# Tuning a minibinder against a mycobacterial DUF5753 protein

The target is a DUF5753 domain-containing protein from Mycobacterium, and the sequence used here may be just one domain of it.

Target sequence: MNTLTAQQLVNAITDAGLPVPGSHDVSGLRCPQVGCLDDIESDTISVMTFPSTGRAELYAGSIPDMFQIANVVVRFDASVPPGNRRSYETVLARTLE

Starting minibinder, 63 residues: MEERARRALEYFIERFLEGISESTRDFVEVFVEEYGLEDLLEYLRENLSEEEIERFWEHYESS

The predicted pose of the binder on its target:
């Protein structure tokens, strides 16, 4: 199982040169209802980690247009073009290898 | 069954049939806790062949 936090995943994304403007930790607000461990929201993406892959799958599968890998779920803001989303997904997949 | 439950099953089953699901046991346990066993069994019966259902439970036992 992945052990990186949502903040560490955001850091990997920004270290790769991809924008995550206005990022802030909303874990305390969102996770009690969503079932996540942590949740970082921003103007471009929101990154969540879950206690298990099955929990991430349940959440990501229940809502359209989520990207899921391992125990991580990402939601893209509607303003992010599909082409730009692949860059974020590639960085995340590389980080979690 | 609820629409969210149906979407989650569709998502997981599609990945299972493609051979990219990591743990059928993990997903099943979480789904049953949230929505119940009856919704899962109904979905499998209505959407998978007997052979696919057999493989699903074999993967459950091995994961």
């Amino acid at each position: 199982m992945n052990t990186l936090t949502a903040q560490q995943l955001v850091n990997a994304i920004t270290d790769a040169g991809l924008p995550v403007p206005g990022s802030h930790d909303v874990s305390g607000l969102r996770c009690p209802q969503v079932g996540c461990l942590d949740d970082i929201e921003s103007d471009t993406i929101s990154v969540m980690t879950f206690p298990s892959t099955g929990r991430a799958e349940l959440y990501a599968g229940s809502i359209p247009d989520m990207f899921q890998i391992a125990n991580v779920v990402v939601r893209f803001d509607a303003s992010v073009p599909p082409g730009n989303r692949r860059s974020y997904e590639t960085v995340l997949a590389r980080t979690l290898e | 069954m609820e629409e969210r439950a149906r979407r989650a099953l569709e998502y997981f089953i599609e990945r299972f049939l493609e051979g990219i699901s990591e743990s059928t046991r993990d997903f099943v346990e979480v789904f049953v806790e949230e929505y119940g066993l009856e919704d899962l069994l109904e979905y499998l019966r209505e959407n998978l062949s007997e052979e696919e259902i057999e493989r699903f439970w074999e993967h459950y036992e091995s994961s």

The site centers on a helical stretch of the target that includes Thr53, Gly54, Arg55, Glu57, Leu58, Gly61 and Ser62, with Gln68 on a nearby strand. The binder meets it with its first two helices and the loop between them.

All structures and binding outcomes here come from computation rather than experiment. Each design is made from, and compared with, the best one so far, called the working design. Residues belong to the binder unless marked as the target's.

## Val30Ala

What happens when Val30, in helix 2, shrinks to alanine?

Result: Predicted affinity increases, and this becomes the working design. Valine rests against target Gly54, Arg55 and Leu58, and alanine keeps the latter two. Ala8 gains a backbone hydrogen bond with target Gly61, while Asp26 loses its bond to the backbone of target Gly54. The smaller side chain may let the helices settle differently.

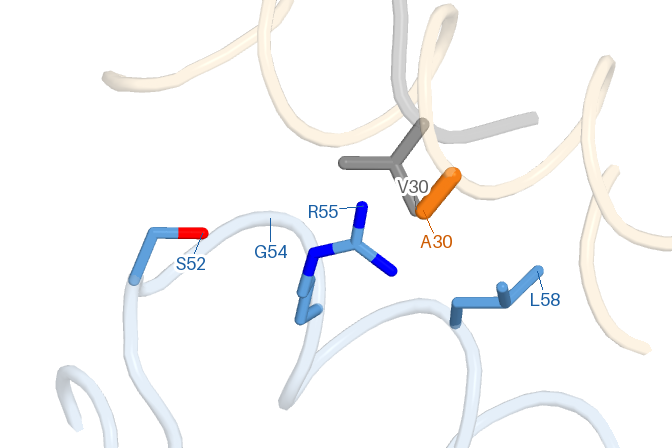
Val30Ala beside target Gly54, Arg55 and Leu58, with the old side chain gray, the new one orange and target residues blue. Here and below, any dashes link polar atoms that lie close in one sampled model; the discussion ignores those that don't recur across predictions.

## Tyr11Glu

How does glutamate fare in place of Tyr11, in helix 1?

Result: The design scores far below the working design. Tyrosine lies against target Glu57, Gly61 and Gln68 and hydrogen bonds to that glutamine. With glutamate, the binder cannot be placed reliably. Losing the ring and bringing a negative charge near target Glu57 could both contribute.

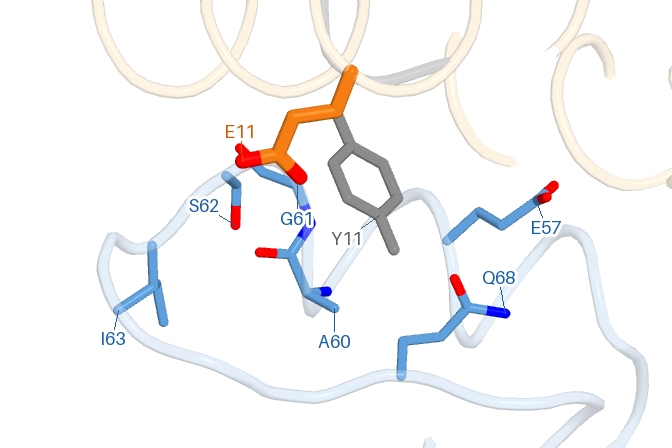
Tyr11Glu laid onto the earlier pose, near target Glu57, Gly61 and Gln68.

## Glu51Asp

Does shortening Glu51 to aspartate, in helix 4, matter?

Result: Predicted affinity is essentially unchanged, and the mutation is not kept. Neither acid makes lasting contact with the target. Elsewhere, Ala30 meets target Gly54 and Glu34 forms a salt bridge with target Arg55, without evident benefit.

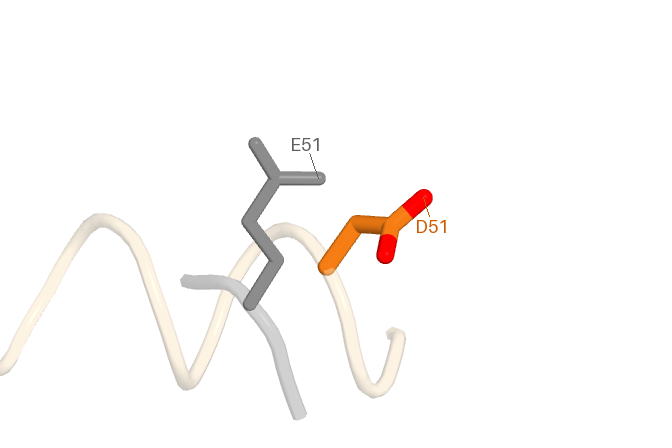
Glu51Asp, with no target residue close enough to draw.

## Phe31Val

What if Phe31, in helix 2, becomes valine?

Result: The mutation is computed to be unfavorable. Phenylalanine presses against target Leu58, which valine only grazes. Valine is hydrophobic but probably too short, and new contacts elsewhere, including a salt bridge from Glu34 to target Arg55, do not compensate.

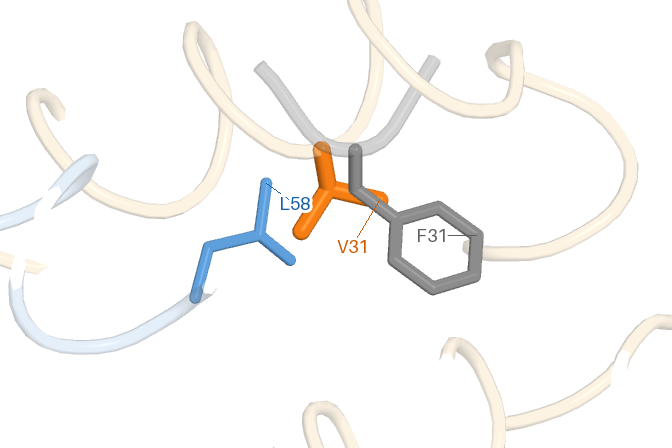
Phe31Val beside target Leu58.

## Arg15Lys/Ser23Asn/Ser62Arg

What comes of combining Arg15Lys in helix 1, Ser23Asn in the loop and Ser62Arg in the binder's helix 4?

Result: The design scores about level with the working design, which stays. Lys15 preserves arginine's salt bridge with target Glu57 and adds a hydrogen bond to target Gln68. Asn23 rests on target Thr53, whereas serine skims target Gly54 and Glu57. Binder position 62 stays out of the interface.

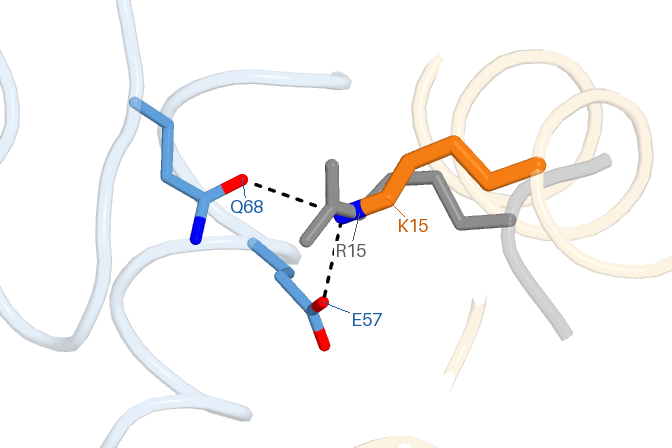
Arg15Lys with target Glu57 and Gln68.

## Phe31Trp

How does the larger ring of tryptophan do at position 31?

Result: The mutation is computed to be about neutral, so phenylalanine stays. Both rings lie against target Leu58, suggesting that either can do the job. Glu34 gains a salt bridge with target Arg55, while Arg7 loses touch with target Pro64.

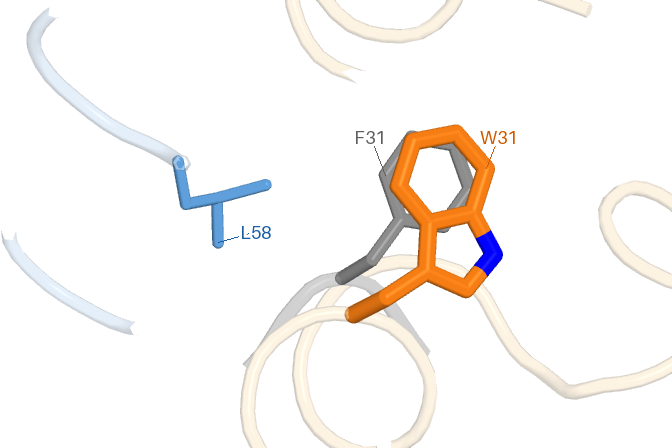
Phe31Trp next to target Leu58.

## Tyr11Gln

What does glutamine, polar but uncharged, do in place of Tyr11?

Result: Predicted affinity decreases sharply. Glutamine only brushes target Ala60 and Gly61, reproducing neither tyrosine's packing nor its hydrogen bond to target Gln68. Since a neutral replacement also fares badly, charge alone is unlikely to explain the glutamate outcome. The tyrosine itself seems to matter.

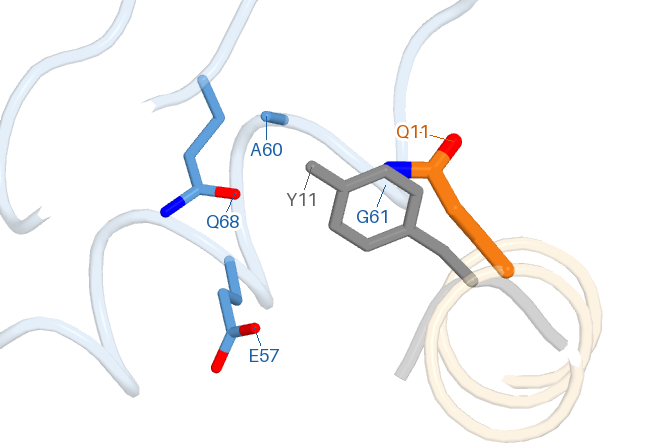
Tyr11Gln among target Glu57, Ala60, Gly61 and Gln68.

## Ala8Arg

What follows when Ala8, in helix 1, becomes arginine?

Result: The mutation is predicted to destabilize the complex greatly. Alanine sits against target Ser62, close enough for a backbone-to-backbone hydrogen bond with target Gly61. The arginine design has no dependable binding pose, plausibly because so close an approach leaves little room for a long side chain.

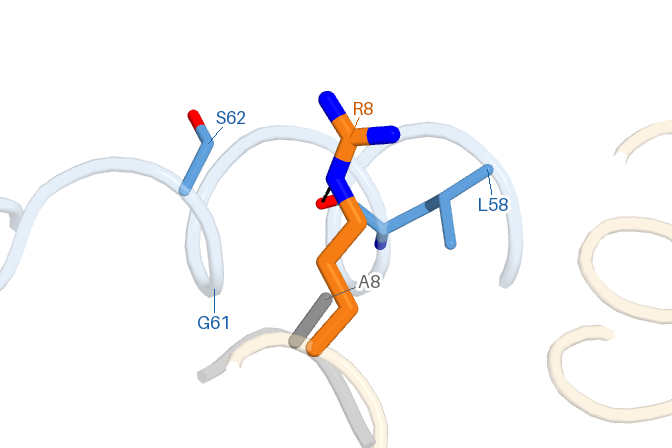
Ala8Arg with target Leu58, Gly61 and Ser62.

## Arg7Glu/Arg15Leu/Phe27Lys

How do Arg7Glu and Arg15Leu in helix 1 fare together with Phe27Lys in helix 2?

Result: The combination is computed to be highly unfavorable, and its placement is uncertain. In the working design, Arg7 leans on target Ser62 and Pro64, Arg15 pairs with target Glu57, and Phe27 covers target Gly54, Glu57 and Leu58. Reversing a charge, removing a salt bridge and replacing a ring with a charge could each hurt, but their shares cannot be separated.

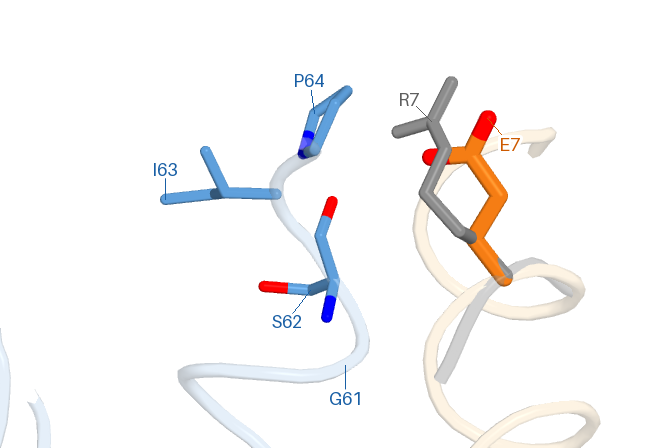
Arg7Glu laid onto the earlier pose, near target Ser62 and Pro64.

## Tyr35Leu

What if leucine replaces Tyr35, in helix 2?

Result: This design scores below the working design. Tyrosine lightly touches target Leu58 and Ser62, and leucine keeps only the faint contact with target Leu58. Such marginal contacts do not readily explain the drop.

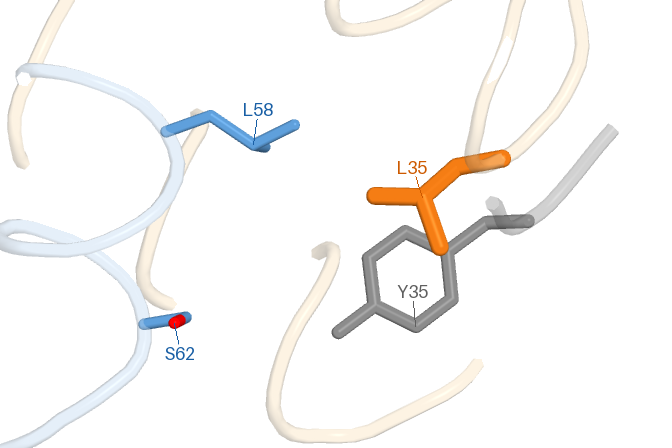
Tyr35Leu near target Leu58 and Ser62.

## Phe31Thr

How does threonine do in place of Phe31?

Result: Predicted affinity decreases steeply. The ring that meets target Leu58 is gone, and no trustworthy pose emerges. Threonine is about valine's size but carries a hydroxyl, so it probably adds a polarity mismatch to the problem of reach.

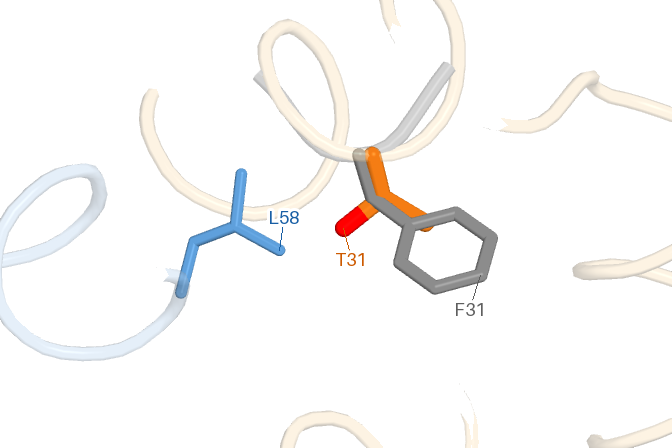
Phe31Thr laid onto the earlier pose, beside target Leu58.

## Arg15Lys/Glu51Asp/Ser62Arg

What happens when Arg15Lys joins Glu51Asp and Ser62Arg, both in the binder's helix 4?

Result: The combination is predicted to stabilize the complex, and all three mutations enter the working design. Lys15 again holds the salt bridge with target Glu57 and adds a hydrogen bond to target Gln68. Neither helix 4 residue steadily engages the target, and Ala8 loses its backbone bond with target Gly61.

It is tempting to credit lysine, but it makes the same contacts in the neutral Arg15Lys/Ser23Asn/Ser62Arg design. The contacts leave this gain unexplained.

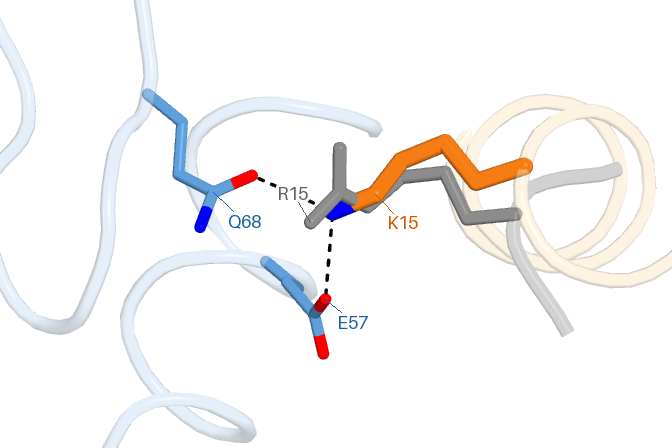
Arg15Lys alongside target Glu57 and Gln68.

## Ala8Asn

What does asparagine do at position 8?

Result: The design scores far below the working design. Alanine contacts target Leu58 and Ser62, while asparagine meets target Leu58 and Gly61 and hydrogen bonds to the backbone of target Ser62. Arg7 also gains a bond to that backbone but loses its packing against target Ser62 and Pro64, and Phe27 loses contact with target Glu57. The extra bulk seems to disturb the surrounding fit.

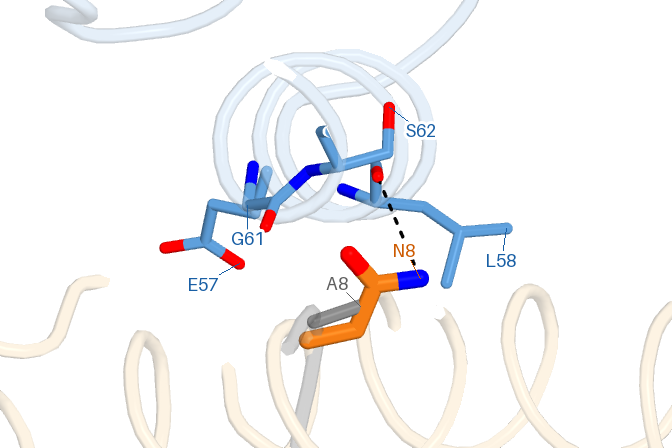
Ala8Asn among target Glu57, Leu58, Gly61 and Ser62.

## Glu18Asn

Does swapping Glu18, in helix 1, for neutral asparagine make a difference?

Result: Predicted affinity holds about steady, and Glu18 stays. Neither side chain has a persistent target contact. Glu22 picks up a hydrogen bond to target Thr53, with no clear payoff.

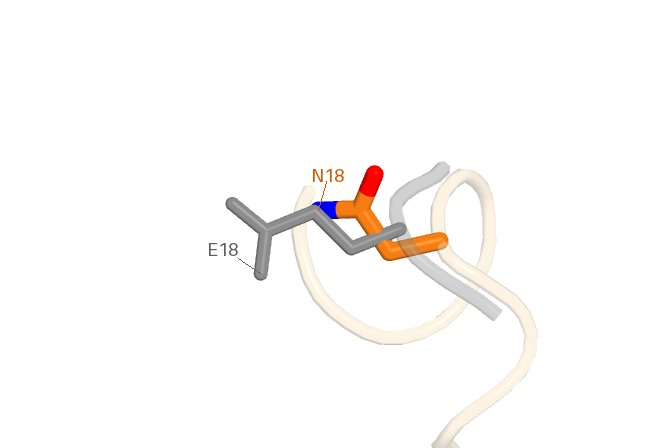
Glu18Asn, with no target residue near enough to show.

## Tyr11Val/Glu22Lys/Phe31His

What comes of making Tyr11Val, the loop mutation Glu22Lys and Phe31His at once?

Result: Together they are predicted to destabilize the complex severely, leaving no reliable pose. Valine cannot supply tyrosine's ring or its hydrogen bond to target Gln68. Histidine is a more polar partner for target Leu58, and lysine reverses a charge that skims target Thr53 and Ala70. Earlier designs make the loss of Tyr11 a likely contributor, though it is not isolated here.

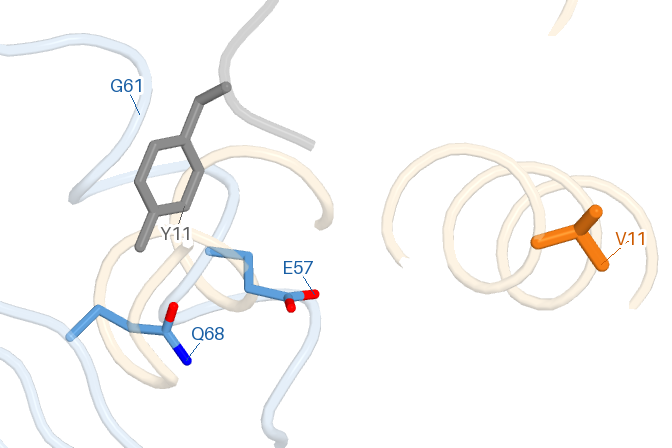
Tyr11Val laid onto the earlier pose, near target Glu57, Gly61 and Gln68.

## Ser21Ala

What if Ser21, in the loop, loses its hydroxyl to become alanine?

Result: The mutation is computed to be favorable and joins the working design. Neither residue makes steady contact with the target, although Ala30 regains packing against target Leu58. A subtle change in the loop might reposition helix 2, but the contacts offer no direct explanation.

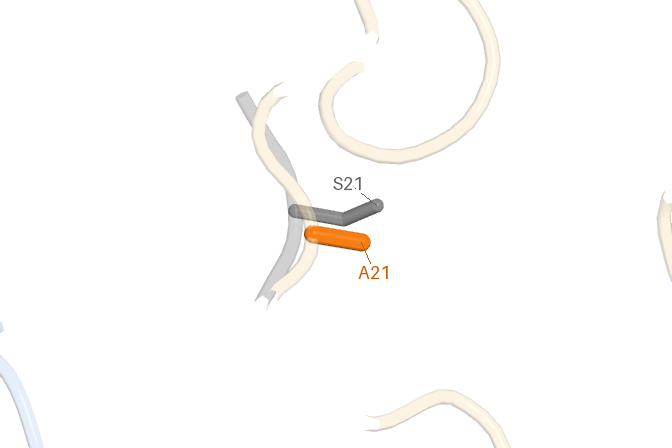
Ser21Ala, with no target residue within drawing range.

## Ala30Leu

How does leucine fare in place of Ala30?

Result: Predicted affinity decreases greatly. Alanine touches target Arg55 and Leu58, whereas leucine meets target Gly54 and Arg55. Ala8 and Glu34 also lose contact with target Leu58, and the salt bridge from Glu33 to target Arg55 breaks. Leucine may act as a wedge between the two proteins.

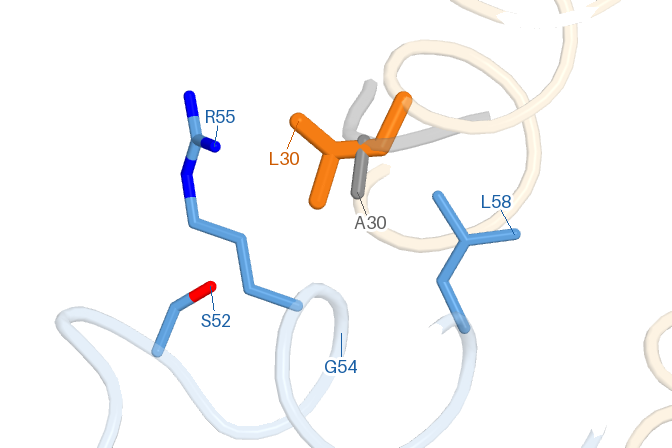
Ala30Leu beside target Gly54, Arg55 and Leu58.

## Ala8Thr

What happens with threonine at position 8?

Result: The design scores below the working design. Threonine keeps alanine's contact with target Leu58, reaches target Gly61 and hydrogen bonds to the backbone of target Glu57 and Leu58. Glu34 gains a salt bridge with target Arg55, but Ala30 comes away from target Leu58. Even modest extra bulk here seems to cost more than the new bonds return.

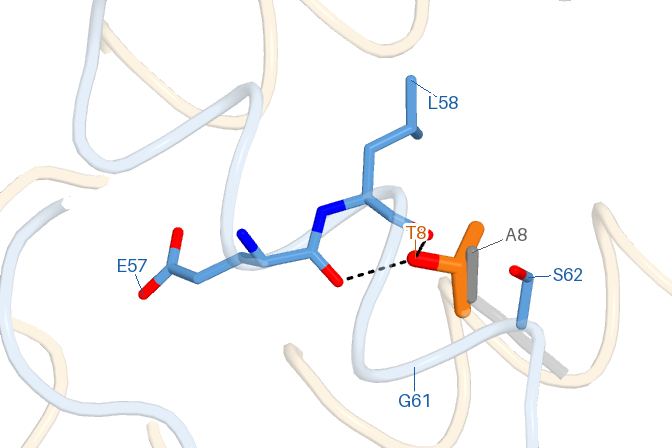
Ala8Thr among target Glu57, Leu58, Gly61 and Ser62.

## Ala30Val

What does restoring the original valine at position 30 do in this background?

Result: The reversal is computed to be unfavorable, so alanine stays. Valine adds target Gly54 to alanine's contacts, and Asp26 gains hydrogen bonds to target Ser52 and the backbone of target Thr53 and Gly54. Those gains do not explain the drop, but the order of alanine, then valine, then leucine suggests a preference for small size.

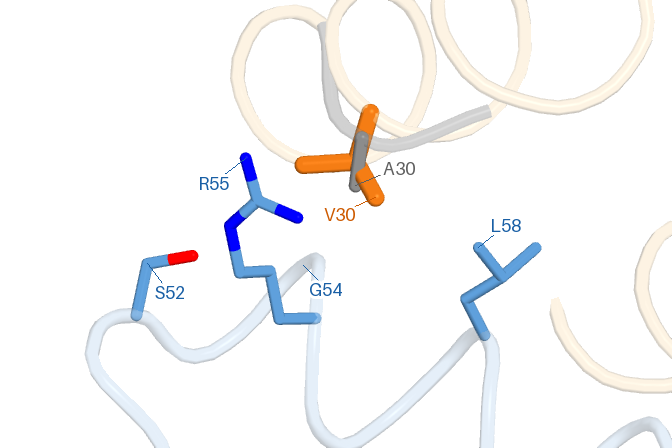
Ala30Val with target Ser52, Gly54, Arg55 and Leu58.

## Arg15Lys/Ser21Ala/Val30Ala/Glu51Asp/Ser62Arg

The best design overall carries these five mutations. It scores far above the starting design, and its interface is predicted with confidence.

Final sequence: MEERARRALEYFIEKFLEGIAESTRDFVEAFVEEYGLEDLLEYLRENLSEDEIERFWEHYERS

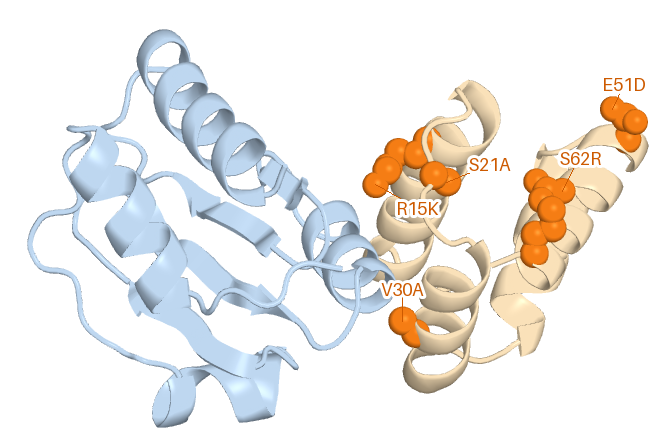
The whole final complex, with the target pale blue, the binder pale orange and side chains that differ from the start as orange spheres.

## What this target wants

The predictions favor small side chains where the binder comes close to the target helix. Alanine is the best residue tried at both position 8 and position 30, probably because target Gly61 and Gly54 have no side chains and allow a close approach. Larger replacements score lower even when they bring new hydrogen bonds.

Around those alanines, the predictions favor aromatic rings. Tyr11 covers target Glu57 and Gly61 and hydrogen bonds to target Gln68, and every design lacking it scores far lower. Position 31 accepts phenylalanine or tryptophan against target Leu58, and position 35 prefers tyrosine to leucine. Phe12 and Phe27 also line the modelled interface, though neither is tested alone.

Polar contacts complete the model: Lys15 with target Glu57 and Gln68, Glu22 with target Thr53, and Glu33 with target Arg55. Their individual worth is unresolved, and Ser21Ala shows that a predicted gain can also come from outside the contact surface.

The predictions argue against adding bulk at positions 8 and 30, giving up Tyr11, or putting a short side chain, especially a polar one, at position 31.